Substitutions in a nanobody designed against the ribonuclease P protein component

The target was the ribonuclease P protein component from Nitrosomonadales, possibly a single domain of it: MGSEPNKVATLPRSFRLSRQQGFTRILQVKARTNSWFAVHTKANVSGHARLGISVSKRVLPAATQRNKVKRLIRECFRRNARCGLTNDVVIRLRKPLVDKKDIAIARVALNESLISVLATK

The starting binder was a 124-residue nanobody (VHH), numbered sequentially along the chain: QVQLVESGGGLVQAGDSLRVSCAGSGFNFEYALMGWFRQAPGKEREFVASIGDDGSTNYADSVRGRFTISRDNAESMMYLQMNSLKPEDTAVYYCAAGIDIDGETDREEEYGYWGQGTQVTVSS

Modelled complex:
């Protein structure tokens, strides 16, 4: 019996939105915006929600900080995903997010946005 | 339907200035990464300039200091002011729109919508 890689930090490929599948197409929809994130949603035909992440080095130069925010986004999406949802969701970081107090507040705000988007189908 | 329509191209002499424009429709312009690319005859298309939804700009080294990109979100317009034009600037200039995914705004892969292009010709 071989060991299985830790899957907690990863999102299955079927739940990931590629550049070809729709990153730019989310420009056709308005975002729900909080202080740190813009959350764009668009209907899809895949039968479940898919996630696109935009954490630009222009906003966060340090790769370790970008990876922290990407993990935060994936965790929030995973917890709020529901069977039967078909939206593509693109989450864009709008301004630097480094300080622990800000991260905690941003997590709550992102969860609220995702609950609203994922629940309003 | 998403449309990007360039205008303002033409024939000018070296040292002249020219302003090209891009009108965007069918998408939320204010969220877009906007860019200019150009393609000279027999060459691959190359990056010229980009402007993010936050107003931040990026320029190819060959045009830095001579070209200025700007945007007007209220009118869904992007502009490229080209000063001190050289024969080497002769190309079809393309407007492009996309999303800044990882900060590589000079890469064509960041842009999902493209215009038909406008010809700029600089004679010596």
């Amino acid at each position: 019996m071989g060991s299985e890689p830790n899957k907690v930090a990863t999102l299955p490929r079927s739940f990931r939105l590629s550049r070809q599948q729709g990153f730019t197409r989310i420009l056709q929809v308005k975002a729900r915006t909080n202080s740190w994130f813009a959350v764009h949603t668009k209907a899809n035909v895949s039968g479940h929600a898919r996630l696109g992440i935009s954490v630009s080095k222009r906003v966060l130069p340090a790769a370790t900080q970008r990876n922290k925010v990407k993990r935060l986004i994936r965790e929030c999406f995973r917890r709020n995903a529901r069977c039967g949802l078909t939206n593509d969701v693109v989450i864009r970081l709008r301004k630097p997010l480094v300080d622990k107090k800000d991260i905690a507040i941003a997590r709550v705000a992102l969860n609220e946005s995702l609950i609203s988007v994922l629940a309003t189908k | 339907q998403v449309q990007l329509v360039e205008s303002g191209g033409g024939l000018v002499q070296a040292g002249d200035s020219l302003r090209v424009s891009c009108a965007g429709s069918g998408f939320n312009f204010e969220y877009a990464l906007m860019g200019w690319f150009r393609q000279a005859p027999g060459k691959e298309r190359e990056f010229v300039a980009s402007i993010g939804d936050d107003g931040s700009t990026n320029y190819a080294d060959s045009v830095r200091g001579r070209f200025t990109i700007s945007r007007d979100n209220a009118e869904s317009m992007m502009y490229l002011q080209m000063n001190s034009l050289k024969p080497e600037d002769t190309a079809v200039y393309y407007c492009a729109a996309g999303i800044d995914i990882d900060g590589e705004t000079d890469r064509e892969e960041e842009y999902g919508y493209w215009g038909q292009g406008t010809q700029v010709t600089v004679s010596s």

The site comprised a helical stretch of the target from R19 to Q28, the loop after it, strand residues including H40, S54 and R92, and a basic loop from V55 to R58. The binder's CDR1 lay around target L27 to A31, its CDR2 faced target R58 and R92, and its acidic CDR3 reached from the helix to the basic loop. All structures and binding changes were computed by a model, and none was measured. Each variant was compared with its parent, the best design up to that point.

The first variant carried I101F in CDR3. Binder I101 had packed against target R19 and F23 and formed a main-chain hydrogen bond with target V55. The substitution was predicted to weaken binding. The model could not place the variant reliably, so it was unclear how the larger ring would have been accommodated in this parent.

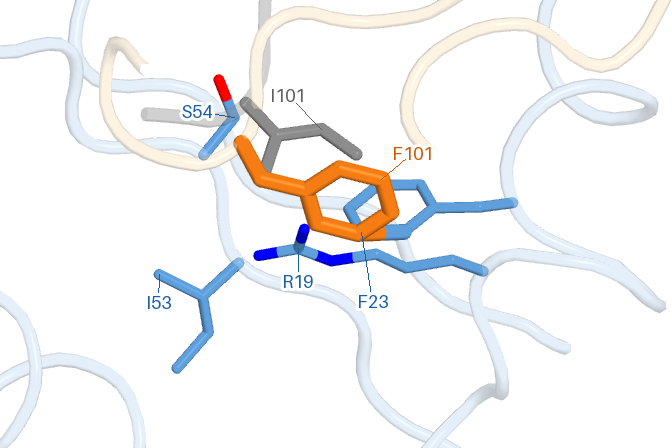
I101F is shown with target R19, F23, I53 and S54, with the old side chain gray, the new one orange and target residues blue. Here and below, any dashes link polar atoms that lie close in one sampled model; the discussion ignores those that don't recur across predictions.

The next variant combined G26D in CDR1, where the glycine only grazed target Q28, with I101L at the position facing target R19 and F23. Predicted affinity decreased, and no dependable binding geometry emerged. The added charge or leucine's different branching could have been responsible, but the pair did not distinguish between them.

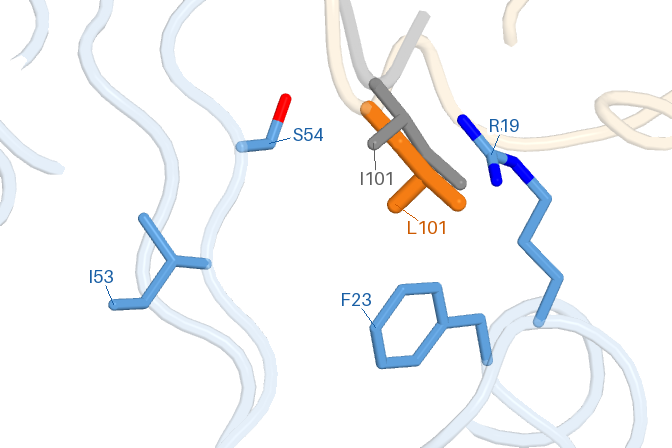
I101L is shown with target R19, F23, I53 and S54.

D102S replaced a CDR3 aspartate that formed a salt bridge with target R19 and a main-chain hydrogen bond with target K57. Binding was predicted to weaken. The variant's position on the target was uncertain, but serine has no charge to pair with arginine, and losing that pairing was a plausible cause.

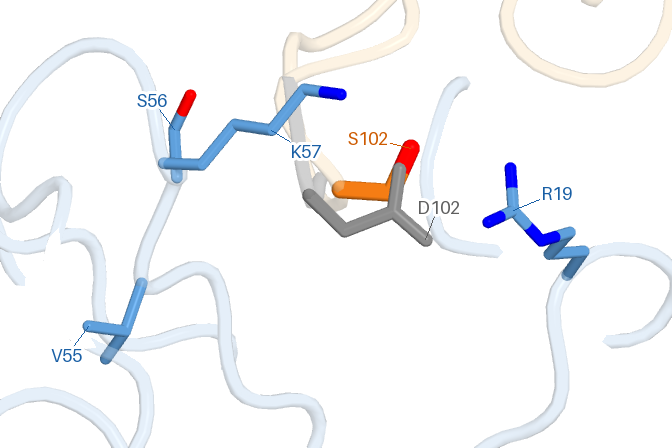
D102S, laid onto the parent's pose, is shown with target R19, V55, S56 and K57.

G98L introduced a side chain near the start of CDR3, where the glycine had made only marginal contact with target T24 and L27. Predicted affinity fell sharply, and the complex could not be modelled with confidence. Leucine may have crowded the target helix or prevented a loop conformation that glycine allowed.

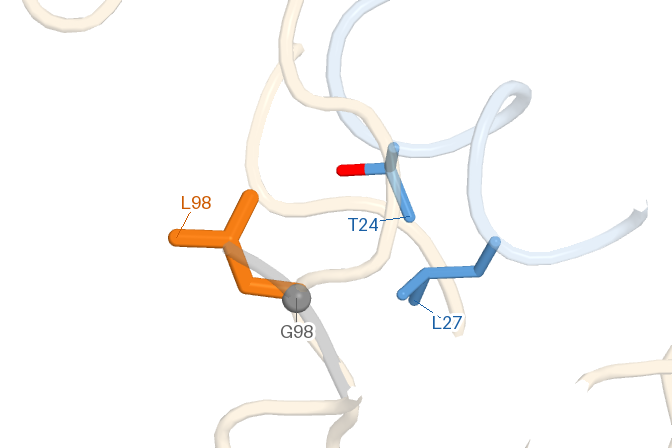
G98L, laid onto the parent's pose, is shown with target T24 and L27.

Y31S and G103R were made together. Binder Y31 in CDR1 had packed against target K30, A31 and H40 and hydrogen-bonded to the A31 backbone, while the backbone of binder G103 in CDR3 had bonded to target S56. The pair was predicted to weaken binding greatly, leaving no trustworthy arrangement to inspect. An arginine beside target K57 and R58 could have been repelled, although its effect was not separable from that of shortening residue 31.

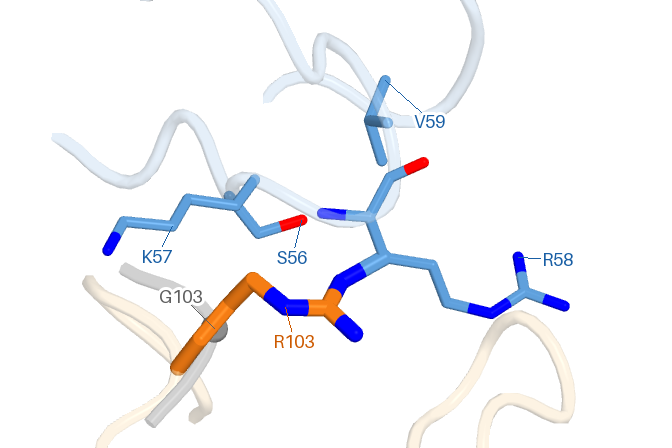
G103R is shown with target S56, K57, R58 and V59.

Y111F removed the hydroxyl from a CDR3 tyrosine that only brushed target T24. Predicted affinity was essentially unchanged, and the parent was kept. F111 made no persistent contact with the target, suggesting that the hydroxyl had contributed little.

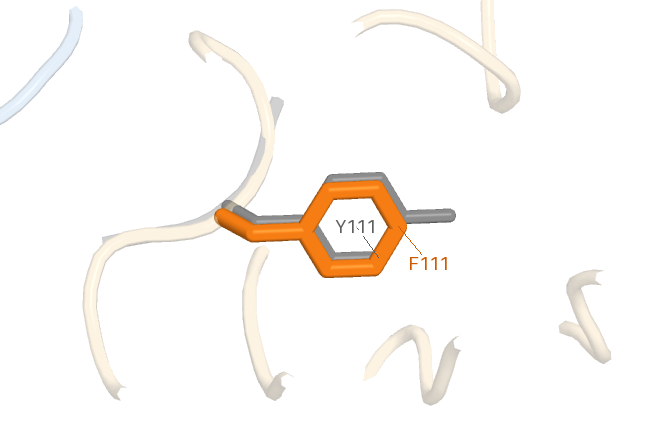
Y111F is shown with no target residue near enough to be drawn.

N28T altered a CDR1 asparagine that shared a main-chain hydrogen bond with target L27, also bonded to the backbones of target L27 and V29, and packed against target K30. The model predicted weaker binding. T28 kept the bonds to L27 but reached neither V29 nor K30. Binder Y31 also lost its packing on target K30 and its bond to target A31, and binder D102 lost its bond to target K57. The short, branched threonine probably covered this target loop less well.

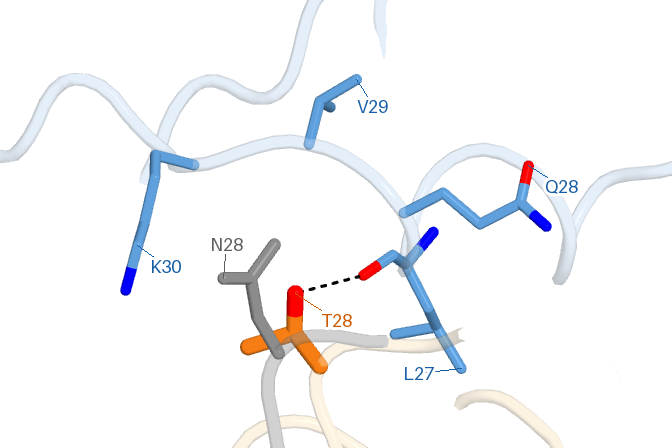
N28T is shown with target L27, Q28, V29 and K30.

E110G removed a CDR3 glutamate that formed a salt bridge with target R19. Predicted affinity decreased. With the binding geometry unresolved, the cause could only be inferred: the charge pair was gone, and glycine may also have loosened the loop.

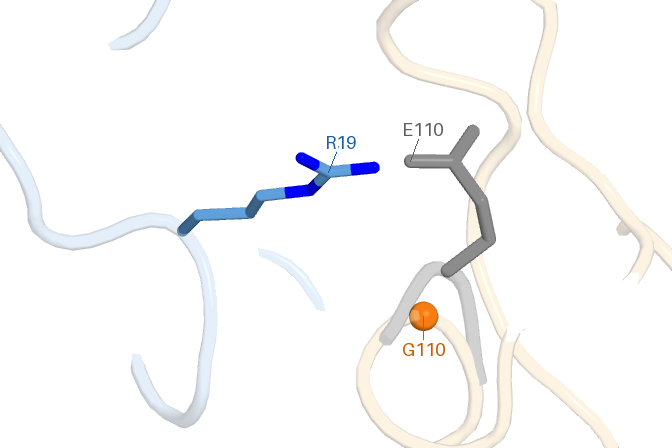
E110G is shown with target R19.

D100H changed a CDR3 residue whose backbone bonded to target S54, and which also formed a hydrogen bond with target S56 and a salt bridge with target R58. A large loss of affinity was predicted, and the model did not settle on a placement. The bulkier, mostly neutral histidine was probably a poor replacement for a compact carboxylate beside the basic loop.

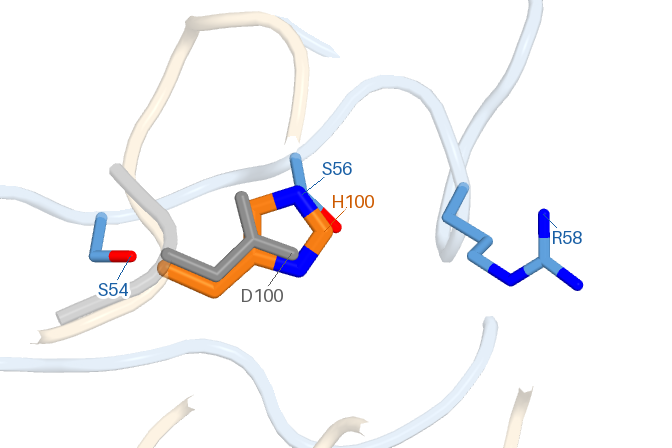
D100H is shown with target S54, S56 and R58.

D102A returned to the aspartate that paired with target R19 and bonded through its main chain to target K57. This substitution was predicted to weaken binding severely, again without a reliable model of the complex. Alanine, like serine, could not form the salt bridge, and its lack of any polar group may explain the larger penalty.

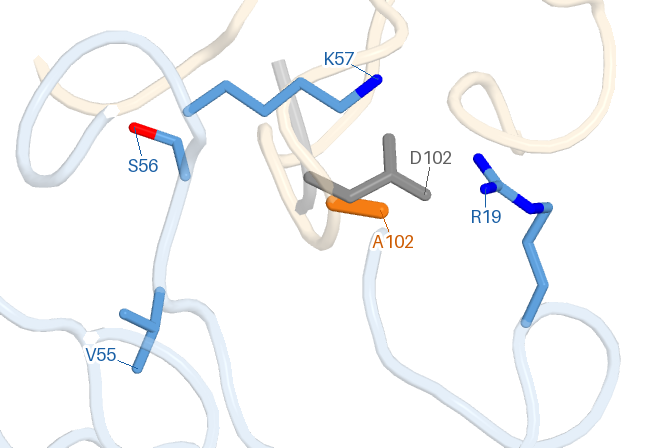
D102A is shown with target R19, V55, S56 and K57.

N28F placed an aromatic ring where the binder's asparagine had bonded to the backbones of target L27 and V29 and rested against target K30. Predicted affinity increased, and this variant became the parent. F28 kept the main-chain bond with L27 and gave up the other hydrogen bonds, packing instead against target Q28, V29 and K30. Together with the threonine result, this suggested that broad coverage of the loop mattered more than side-chain hydrogen bonding.

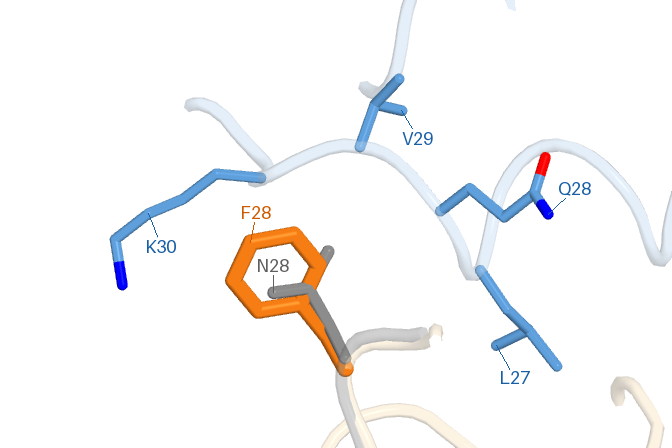
N28F is shown with target L27, Q28, V29 and K30.

Y31H and D54Q were then combined. In the starting design, binder Y31 had contacted target K30, A31 and H40, and binder D54 in CDR2 had formed a salt bridge with target R58. The pair was predicted to strengthen binding, and both substitutions were carried forward. H31 retained the contacts with A31 and H40 but not K30, while Q54 hydrogen-bonded to and packed against target R94. Binder E30 gained a salt bridge with target K30. Target R58 lost its bonds to binder S56 and D100, instead packing against binder N58 and bonding to the backbone of binder G103. Binder V2 lost contact with target Q28. The gain may have reflected this wider rearrangement and could not be assigned to either substitution alone.

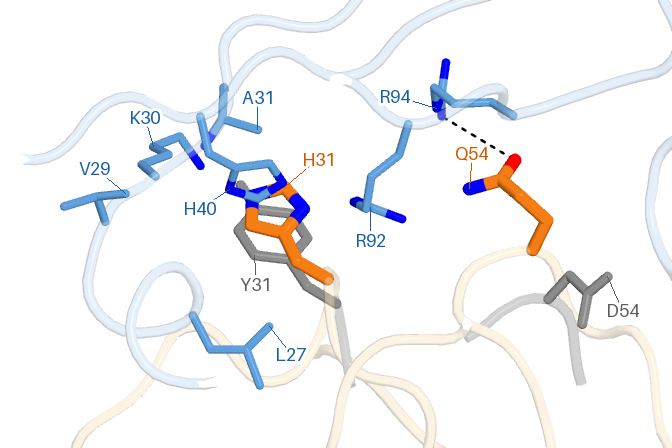
Y31H and D54Q are shown with target L27, V29, K30, A31, H40, R92 and R94.

H31D replaced the new histidine, which had bonded to the backbone of target A31 and packed against target A31 and H40. Predicted affinity rose, making this variant the parent. D31 gave up A31, stayed against H40 and formed a salt bridge with target R92. Binder V2 regained target Q28, while binder Y113 lost its packing on target L27. The new charge pair was the likely benefit, and a ring was evidently not required at position 31.

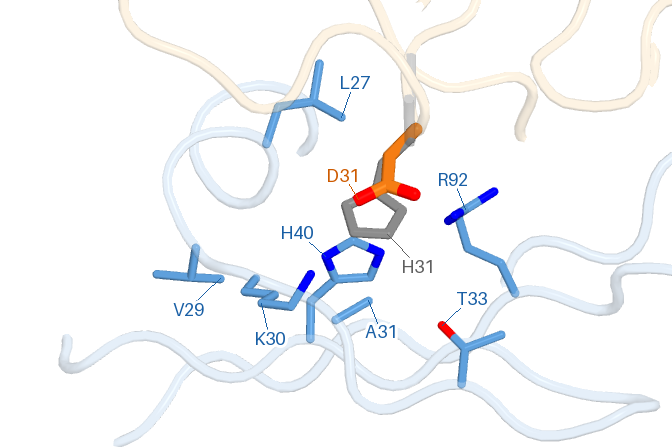
H31D is shown with target L27, V29, K30, A31, T33, H40 and R92.

D100N exchanged a carboxylate for an amide at a binder position that, in this parent, hydrogen-bonded to target S54 and S56. The change was predicted to weaken binding greatly. N100 kept the backbone bond to S54 but merely packed against S56. Binder D102 lost its bond to target K57, and binder G103 lost its bonds to target S56 and R58, although binder N58 gained one to target R58. Since asparagine is close to aspartate in size, and histidine had also fared poorly, the carboxylate itself probably held this part of CDR3 against the target loop.

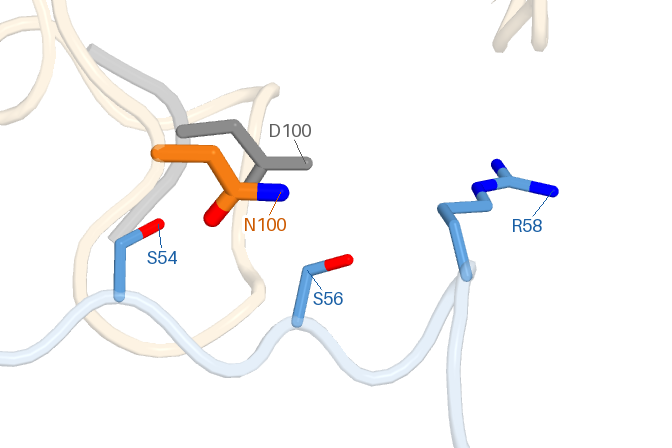
D100N is shown with target S54, S56 and R58.

N58Y in CDR2 was paired with I101F. Binder N58 had packed against target R58, and binder I101 had contacted target R19, F23 and V55. Predicted affinity stayed about the same, and the parent was retained. Y58 still packed against R58, while F101 kept the isoleucine's contacts and extended to target G52, I53, S54 and V90. Binder E110 gained packing on target R19, but binder R107 came close to that like-charged residue, and binder I99 lost contact with target R92. These effects may have offset one another. Phenylalanine could thus fit at position 101, though whether N58Y or the changed parent explained the difference from the first variant was unresolved.

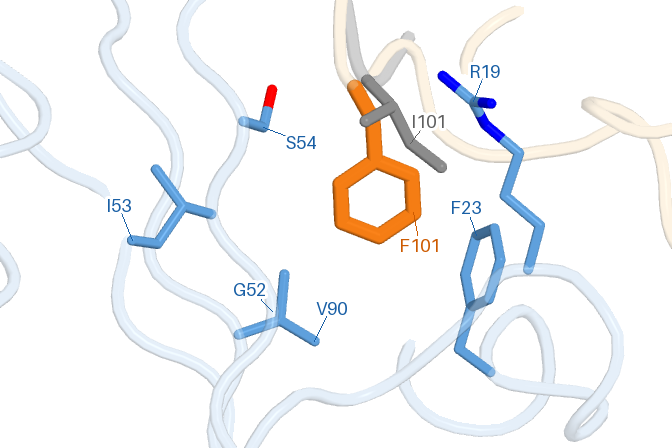
I101F is shown with target R19, F23, G52, I53, S54 and V90.

The best design carried N28F, Y31D and D54Q. Its interface was modelled with confidence, and its predicted affinity was far higher than that of the starting nanobody: QVQLVESGGGLVQAGDSLRVSCAGSGFFFEDALMGWFRQAPGKEREFVASIGDQGSTNYADSVRGRFTISRDNAESMMYLQMNSLKPEDTAVYYCAAGIDIDGETDREEEYGYWGQGTQVTVSS

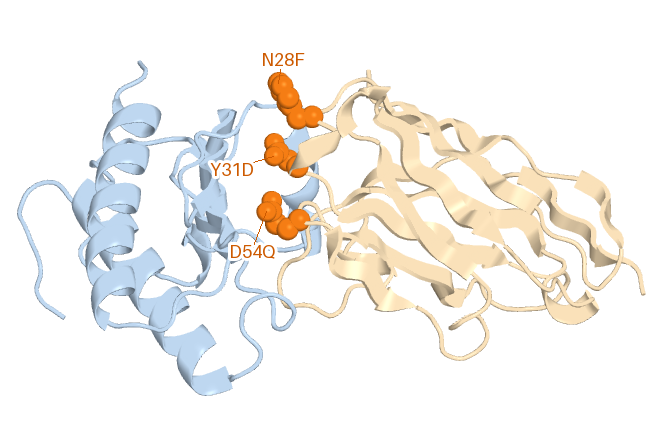
The whole final complex is shown with the target pale blue, the binder pale orange and side chains that differ from the start as orange spheres.

Overall, the predictions favored acidic binder residues facing the target's basic and polar groups: D102 and E110 at target R19, D100 at target S56, and D31 at target R92. Binder D53 and E104 also paired with target R92 and K57, but were not varied. Nonpolar packing complemented these charges, with an aromatic residue favored at binder position 28 over target Q28 to K30, and binder I99 and I101 lying against target F23. No replacement for I101 showed an advantage. Q54 was favored only as part of a pair and had no steady target contact in the final model, while binder position 111 tolerated loss of its hydroxyl. The predictions argued against removing the negative charge at binder position 100, 102 or 110, against threonine at 28 and against bulk at G98. Less certainly, they disfavored placing a positive charge at binder position 103, beside the target's basic loop.